# Designing a minibinder against an acyl-CoA thioester hydrolase

The target was an acyl-CoA thioester hydrolase from Actinomycetota, or possibly one domain of it. The site took in a stretch of beta strand, a neighboring helix and the surrounding loops, with a mixture of hydrophobic and charged side chains.

Target sequence: MSVFVHRLRVRYSECDQQGVVFNGHYLFYYDNALTELWRDRISPYQEMVGRGFDVVVAEATLRYRSAARFDEVLDISMPVAHLGNTSLIIRPEYRVGERLVADGEMRHVFVDSSTLVPKPMPDDIRSALSGAA

Starting sequence of the 79-residue minibinder: SKYRIALAALDLGGEEIESKTADDLKREGDRWYADFSLRGNPIRIYVEDDDDDDNPDAITVTLRAFTRTLNFAVDVRRQ

Structure prediction before any mutation:
Amino acid sequence: MSVFVHRLRVRYSECDQQGVVFNGHYLFYYDNALTELWRDRISPYQEMVGRGFDVVVAEATLRYRSAARFDEVLDISMPVAHLGNTSLIIRPEYRVGERLVADGEMRHVFVDSSTLVPKPMPDDIRSALSGAA
Amino acid sequence: SKYRIALAALDLGGEEIESKTADDLKREGDRWYADFSLRGNPIRIYVEDDDDDDNPDAITVTLRAFTRTLNFAVDVRRQ
């Protein structure tokens, strides 16, 4: 199973007047990519929430390297860098073809969906994120 | 300070709901930072130079929070 990649085409509404993606949109793109990773490798996200689990962001780091522009195709690779007891770290890379636009480190914590208290991820989700399923 | 930070909360369609700006950043080691409270969430944003030889103006931005979504826009500008 290869690294999950989310693909999107940059829309006009996501860009400034010069056709360059506003830097803030990269967090929004990541949030969408994570939702689709969940759907592809685990389950629809709300199914996990219905089981009493949720995933919060504790820290998000982005390094902005170059610009993405209107109508370019942005590939967001979503490699899992760490699986702890309650933690998940993904180090996304944002690319237009070979050009590295941005990269980051996103630290997540599994929590109880009603209390937001950290708790261990379910075994089936751990297996899916590790690629053992 | 070297940087100005604008932080905006976005709705599900990506439209700005609420925004805050910080012009007088604090220092922690090699990083500049500001603290925000946005939609009841305490958020700290760090900014530092990135030593990218291909783009000497590259920056690293770190958001520390405890949030279910990343529906935020973070704009950082040099001053």
């Amino acid at each position: 199973m290869s690294v999950f990649v989310h693909r999107l085409r940059v829309r006009y509404s996501e860009c400034d007047q010069q056709g360059v993606v506003f830097n803030g949109h990269y967090l929004f793109y990541y949030d969408n990519a994570l939702t689709e990773l969940w759907r592809d490798r685990i389950s629809p996200y709300q199914e996990m929430v219905g089981r009493g689990f949720d995933v919060v962001v504790a820290e998000a780091t982005l390094r902005y390297r170059s610009a993405a522009r209107f109508d370019e195709v942005l590939d967001i690779s979503m490699p899992v860098a760490h699986l702890g007891n309650t933690s998940l770290i993904i180090r996304p890379e944002y690319r237009v073809g070979e050009r590295l636009v941005a990269d980051g480190e996103m630290r997540h914590v599994f929590v109880d969906s009603s209390t937001l208290v950290p708790k261990p991820m379910p075994d089936d989700i751990r297996s899916a994120l590790s690629g053992a399923a | 300070s070297k940087y100005r930070i604008a932080l905006a909360a976005l709705d599900l369609g990506g439209e700005e709901i609420e925004s805050k700006t910080a012009d007088d950043l604090k220092r922690e080691g090699d990083r500049w930072y500001a603290d925000f409270s946005l939609r009841g969430n305490p958020i700290r944003i760090y900014v530092e130079d990135d030593d990218d030889d291909d783009n000497p103006d590259a920056i690293t931005v770190t958001l520390r929070a405890f949030t279910r979504t990343l529906n935020f826009a973070v704009d950082v500008r040099r001053q």

All structures and binding effects described here were computed, not measured. A script chose the substitutions, and each candidate carried a single change to the template, meaning the best design up to that point.

## The paired strand and the loop that follows it

In the starting model, the binder's sixth strand lay alongside the target's strand, joined to it by backbone hydrogen bonds. The first candidate changed Leu63 to Ala in this binder strand, and predicted affinity fell. The backbone bond to target Ala60 survived, and binder Phe72 gained a contact with target Leu27, so the contacts did not explain the decline. Leucine may have supported the binder's own structure.

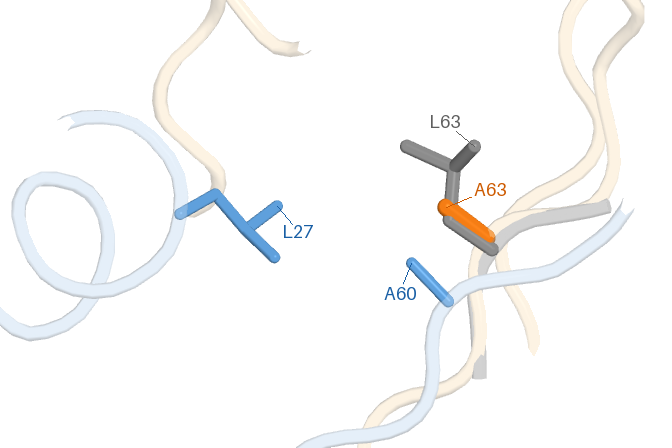
Binder Leu63 to Ala near target Leu27 and Ala60, with the old side chain in gray, the new one in orange and target residues in blue. Here and below, any dashes link polar atoms that lie close in one sampled model; the description keeps to bonds found in a majority of the models.

Changing Thr67 to Val, in the binder loop after that strand, increased predicted affinity. Both residues made the same backbone hydrogen bond with target Val57. Valine has nearly the shape of threonine, with a methyl in place of the hydroxyl, which may have suited this hydrophobic stretch of the target. This candidate became the template.

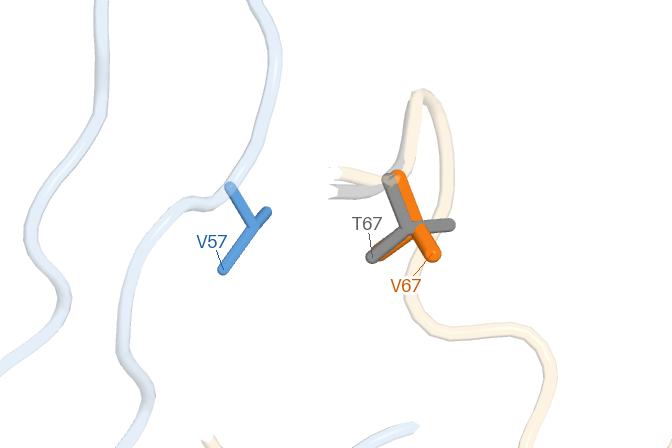
Binder Thr67 to Val beside target Val57.

Binder Leu63 to Ala was then tried on the new template, and predicted binding was again reduced. The backbone bond to target Ala60 remained, while binder Thr62 and Phe72 picked up packing against target Thr61 and Leu27, respectively. Extra contacts nearby evidently did not make up for the missing leucine.

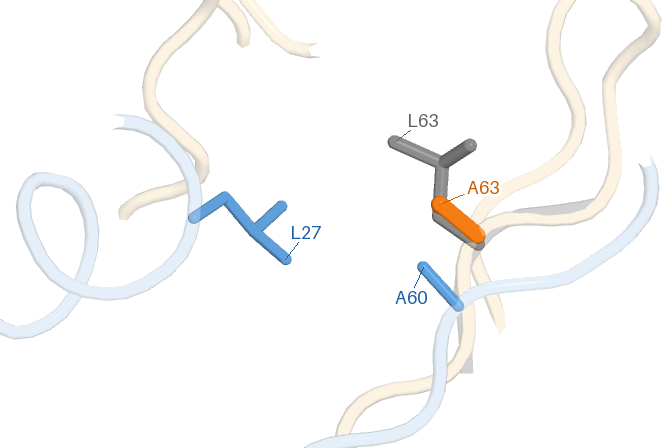
Binder Leu63 to Ala, shown with target Leu27 and Ala60.

Earlier in the same binder strand, Ile59 to Leu left predicted binding essentially unchanged. Leucine kept the backbone bond to target Tyr64 but no longer rested against that residue, and binder Asp50 lost its packing with target Arg63. These losses seemed to cost little, and the template kept Ile59.

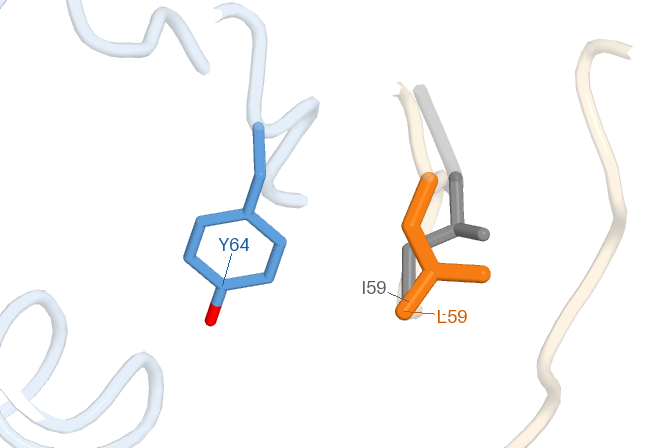
Binder Ile59 to Leu next to target Tyr64.

## Loops facing the target's helix and strand

With binder Leu70 to Tyr, predicted affinity fell sharply. From its loop, leucine had nestled among Leu27, Tyr30 and Asp31 of the target's helix and Val57 and Ala60 of its strand, while its backbone hydrogen-bonded to Asp31. Tyrosine only grazed Asp31, suggesting that its long, polar-tipped ring could not fit this largely hydrophobic hollow.

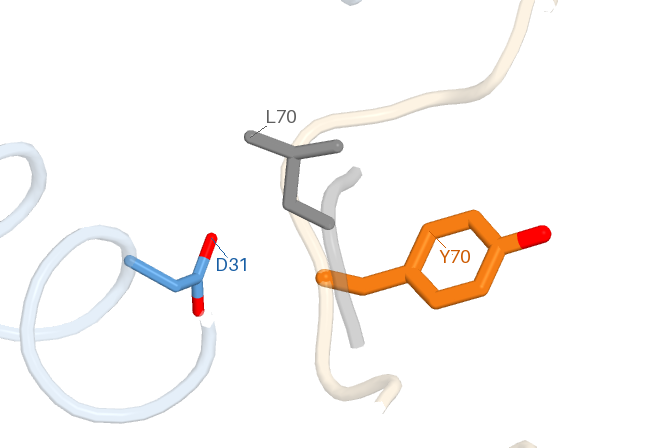
Binder Leu70 to Tyr near target Asp31, with the old binder laid onto the new pose.

Ala65 to Glu, just past the binder's sixth strand, was strongly disfavored by the calculation. Alanine had formed a backbone bond with target Ala58, whereas glutamate found no stable partner. Farther away, binder Asp50, Asn55 and Val61 lost interactions with target Arg63, Arg65 and Tyr64, respectively. A larger, charged side chain at this close approach probably shifted the whole strand.

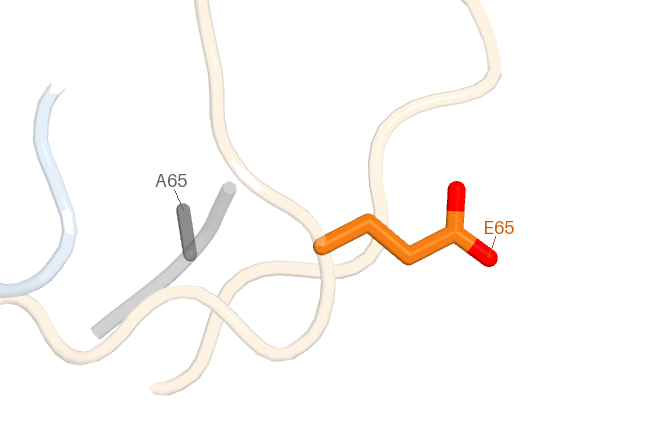
Binder Ala65 to Glu, with the old binder overlaid on the new pose and no target residue close enough to draw.

In a loop near the binder's N-terminus, Gly14 to Phe gave a poorer predicted binder. Glycine had brushed target His25 and Phe28, and phenylalanine kept only the faint touch on His25. Binder Val74 gained contact with target Leu27, but binder Leu70 drew away from target Ala60. The added ring apparently found no useful surface.

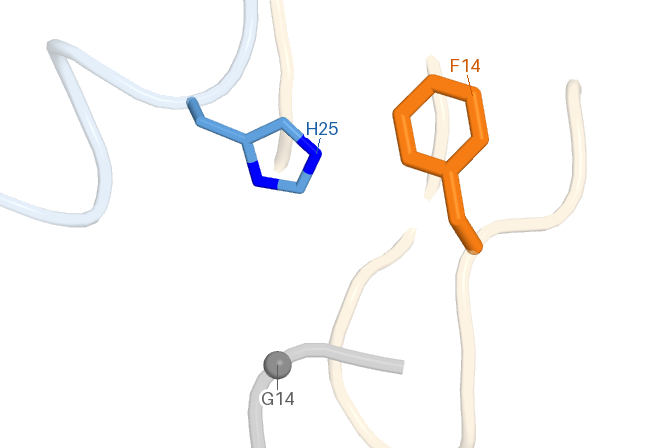
Binder Gly14 to Phe near target His25, with the old binder superimposed on the new pose.

## Side chains along the strand pairing

Predicted affinity decreased steeply with binder Leu63 to Tyr. The tyrosine kept the backbone bond to target Ala60, pressed against target Leu27 and Ala60, and hydrogen-bonded to target Tyr64. Binder Phe66 also gained packing, but binder Leu70 lost its contact with Ala60, so the ring may have crowded its neighbor. With both alanine and tyrosine disfavored, position 63 appeared to prefer a medium-sized hydrophobic residue.

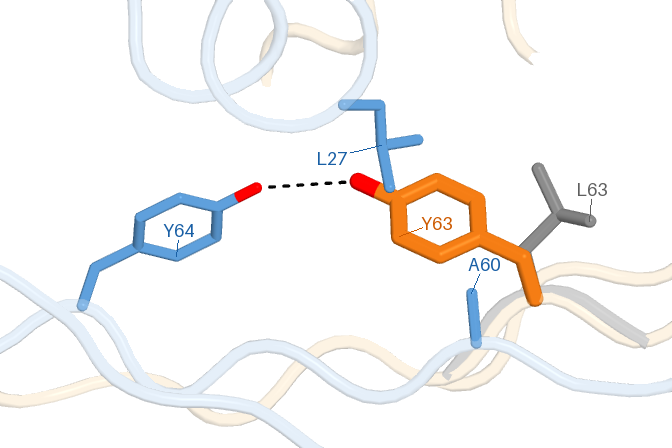
Binder Leu63 to Tyr among target Leu27, Ala60 and Tyr64.

The next candidate changed Thr60 to Ile in the same binder strand, and predicted affinity rose. Threonine had only skimmed target Thr61, Leu62 and Arg63. Isoleucine settled against Arg63, plausibly along the hydrocarbon part of that side chain, while keeping the branched shape that suits a strand. Binder Leu70 lost contact with target Ala60 here too, so that loss alone need not be harmful. Ile60 joined Val67 in the template.

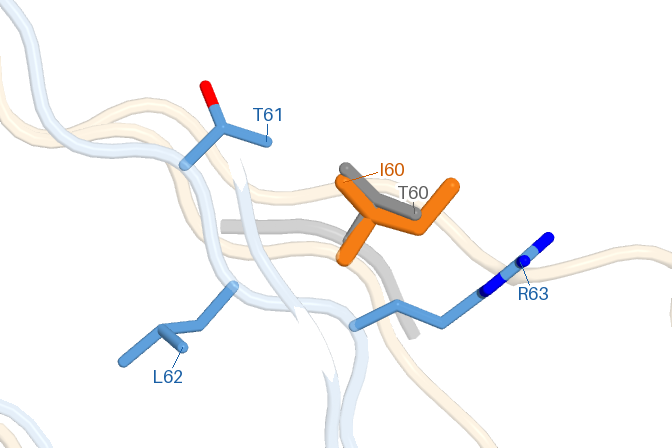
Binder Thr60 to Ile opposite target Thr61, Leu62 and Arg63.

## The loop between the sixth and seventh strands

Binder Val67 to Tyr greatly reduced predicted binding. The backbone bond to target Val57 persisted, and the contacts offered no explanation. Since valine had also outperformed threonine, a compact, nonpolar side chain seemed to suit this position best.

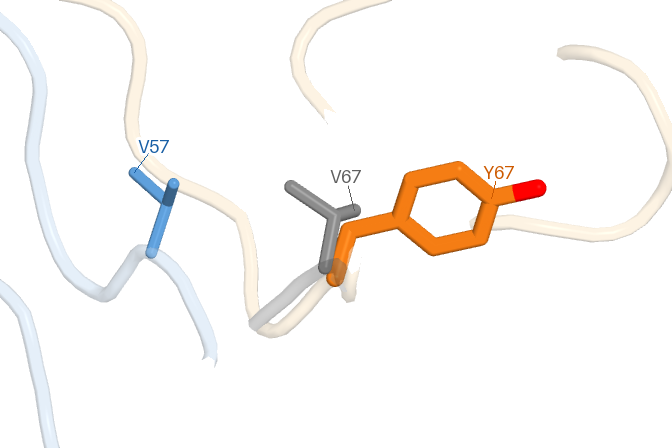
Binder Val67 to Tyr beside target Val57.

Leu70 to His, in the same loop, produced a much poorer predicted binder. Histidine still lay against target Asp31 but lost the backbone hydrogen bond to it, along with the packing against target Leu27, Tyr30 and Val57. Binder Gly13 also lost its backbone bond to target Arg11, and binder Asn71 parted from target Phe28. A polar ring was probably a poor match for the hollow.

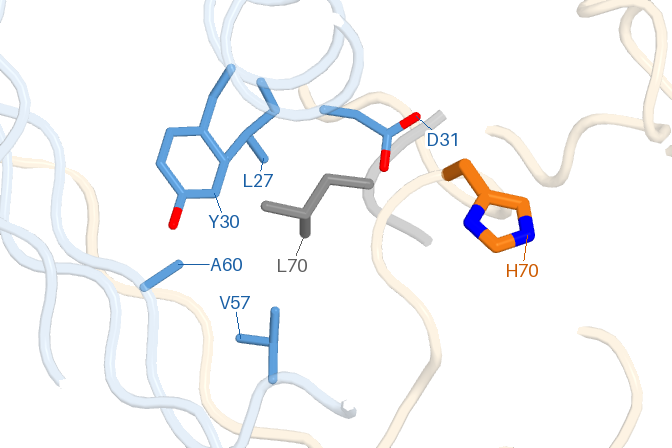
Binder Leu70 to His with target Leu27, Tyr30, Asp31, Val57 and Ala60.

Binder Leu70 to Phe was also heavily disfavored by the calculation. Phenylalanine kept all of leucine's contacts and reached target Ala60 as well, yet binder Gly13 and Asn71 lost the same interactions as with histidine. Hydrophobicity was apparently not enough. Taken together, tyrosine, histidine and phenylalanine suggested that the site accommodated a branched aliphatic chain far better than a flat ring.

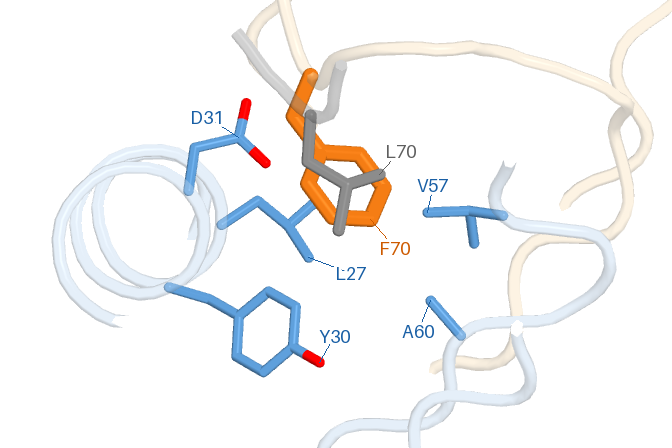
Binder Leu70 to Phe among target Leu27, Tyr30, Asp31, Val57 and Ala60.

## Around target Tyr64 and the nearby helix

In the binder's sixth strand, Val61 to Tyr decreased predicted affinity. Tyrosine preserved the backbone bond to target Leu62 and the contact with target Tyr64, adding packing against the former and a hydrogen bond to the latter. However, binder Ile59 lost both its backbone bond and its packing with Tyr64. The bulkier residue may have pried open that end of the pairing.

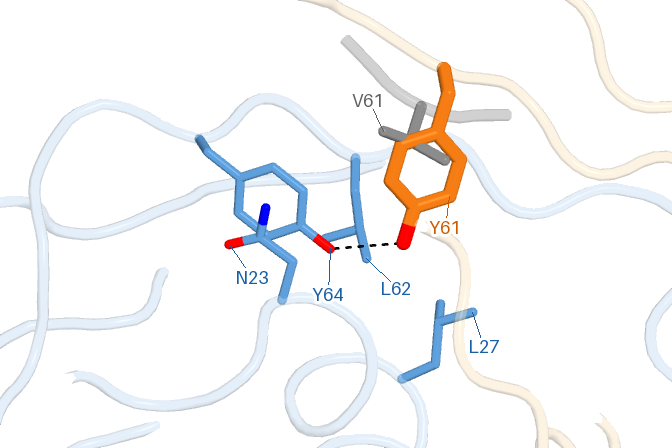
Binder Val61 to Tyr with target Asn23, Leu27, Leu62 and Tyr64.

After binder Gly14 to Ile, predicted affinity fell a long way. Glycine had lightly touched target Arg11, His25 and Phe28, while isoleucine held no lasting contact. Binder Leu10 came away from target Phe28, and the bond from binder Gly13 to target Arg11 disappeared. Together with the phenylalanine result, this suggested that the loop relied on glycine's small size or backbone freedom.

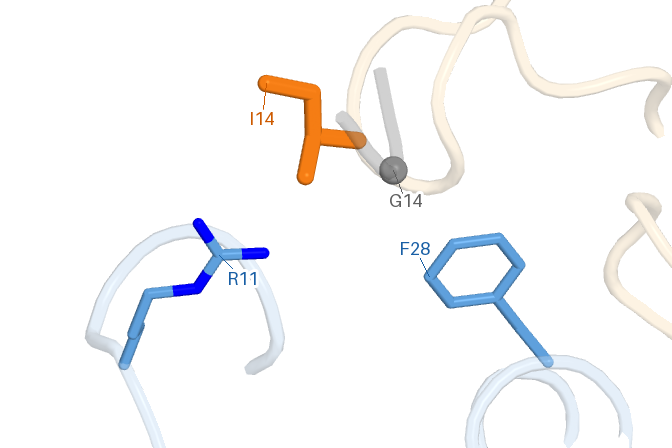
Binder Gly14 to Ile near target Arg11 and Phe28.

Val74 to Leu, in the binder's seventh strand, reduced predicted binding. Leucine retained the backbone bond to target Gly24 and reached target Leu27, but binder Gly13 lost its bond to target Arg11. The longer side chain may have nudged that loop out of place.

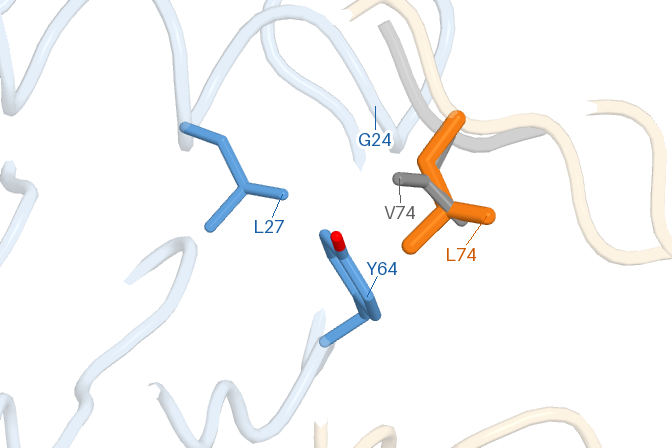
Binder Val74 to Leu beside target Gly24, Leu27 and Tyr64.

## Polar positions around the interface

The substitution Asp11 to Phe, in the binder loop containing Gly14, made a far poorer predicted binder. Aspartate had made only glancing contact with target Phe28, and phenylalanine made no consistent contact at all. The bond between binder Gly13 and target Arg11 was lost again. Aspartate often stabilizes turns, so its role may have been to shape the loop.

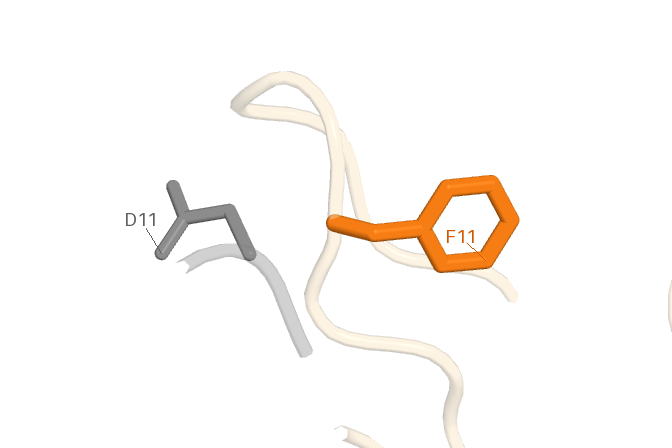
Binder Asp11 to Phe, with no target residue near enough to be shown.

With Thr62 to Ser in the binder's sixth strand, predicted binding stayed about the same. Serine, which also carries a hydroxyl, kept the hydrogen bond to target Thr61 but gave up the packing against target Glu59. Threonine's methyl therefore seemed to contribute little, and the template was left as it was.

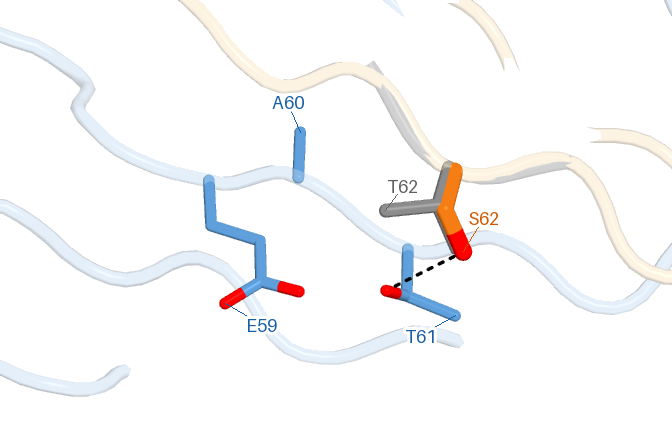
Binder Thr62 to Ser across from target Glu59, Ala60 and Thr61.

Asn55 to Gln, in the binder loop before the sixth strand, decreased predicted affinity. Asparagine had hydrogen-bonded to the backbone of target Arg65, whereas glutamine simply leaned against that residue. Binder Leu70 regained contact with target Ala60, and binder Asn71 lost contact with target Phe28. The extra methylene probably carried the amide out of bonding position.

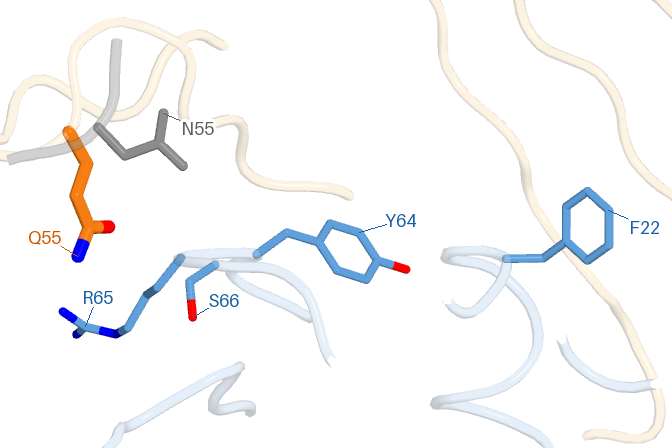
Binder Asn55 to Gln with target Phe22, Tyr64, Arg65 and Ser66.

## The interface as a whole

The best design combined Thr60 to Ile with Thr67 to Val. It was a far better predicted binder than the starting design, and its interface was modelled with confidence.

Final sequence: SKYRIALAALDLGGEEIESKTADDLKREGDRWYADFSLRGNPIRIYVEDDDDDDNPDAIIVTLRAFVRTLNFAVDVRRQ

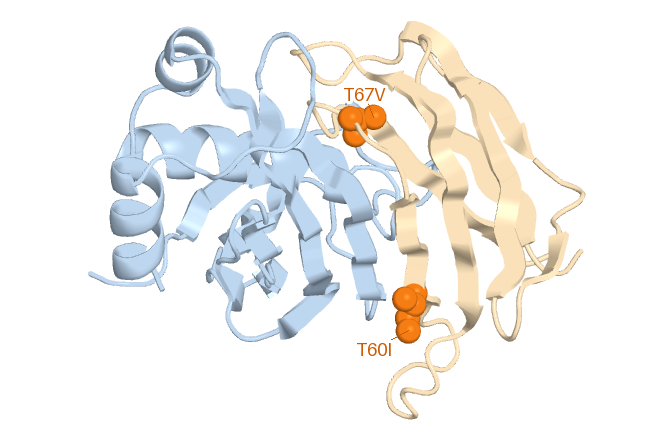
The final complex, with the target in pale blue, the binder in pale orange and the substituted side chains, Ile60 and Val67, as orange spheres.

The predictions favored a binder whose backbone paired with the target's strand from Val57 to Tyr64. Along that pairing, the binder did best with aliphatic side chains of modest size: Ile60 against target Arg63, Val61 against target Tyr64, Leu63, a small Ala65 and a compact Val67. Binder Leu70 filled the hollow between the target's helix and strand, while positions 59 and 62 tolerated conservative substitutions.

Around this core, the calculation preferred to keep binder Asp11, Gly14, Asn55 and Val74. Binder Phe66 covered target Val56 and Val111, and binder Asp50, Arg64 and Arg68 formed salt bridges with target Arg63, Glu59 and Asp54, respectively, though no candidate tested their importance.

The predictions argued against aromatic rings at binder positions 11, 61, 63, 67 and 70, bulk at 14, glutamate at 65 and trimming Leu63 to alanine. Larger side chains often added contacts while lowering predicted affinity, and the favored substitutions instead replaced threonines with branched, nonpolar residues that left the backbone pairing intact.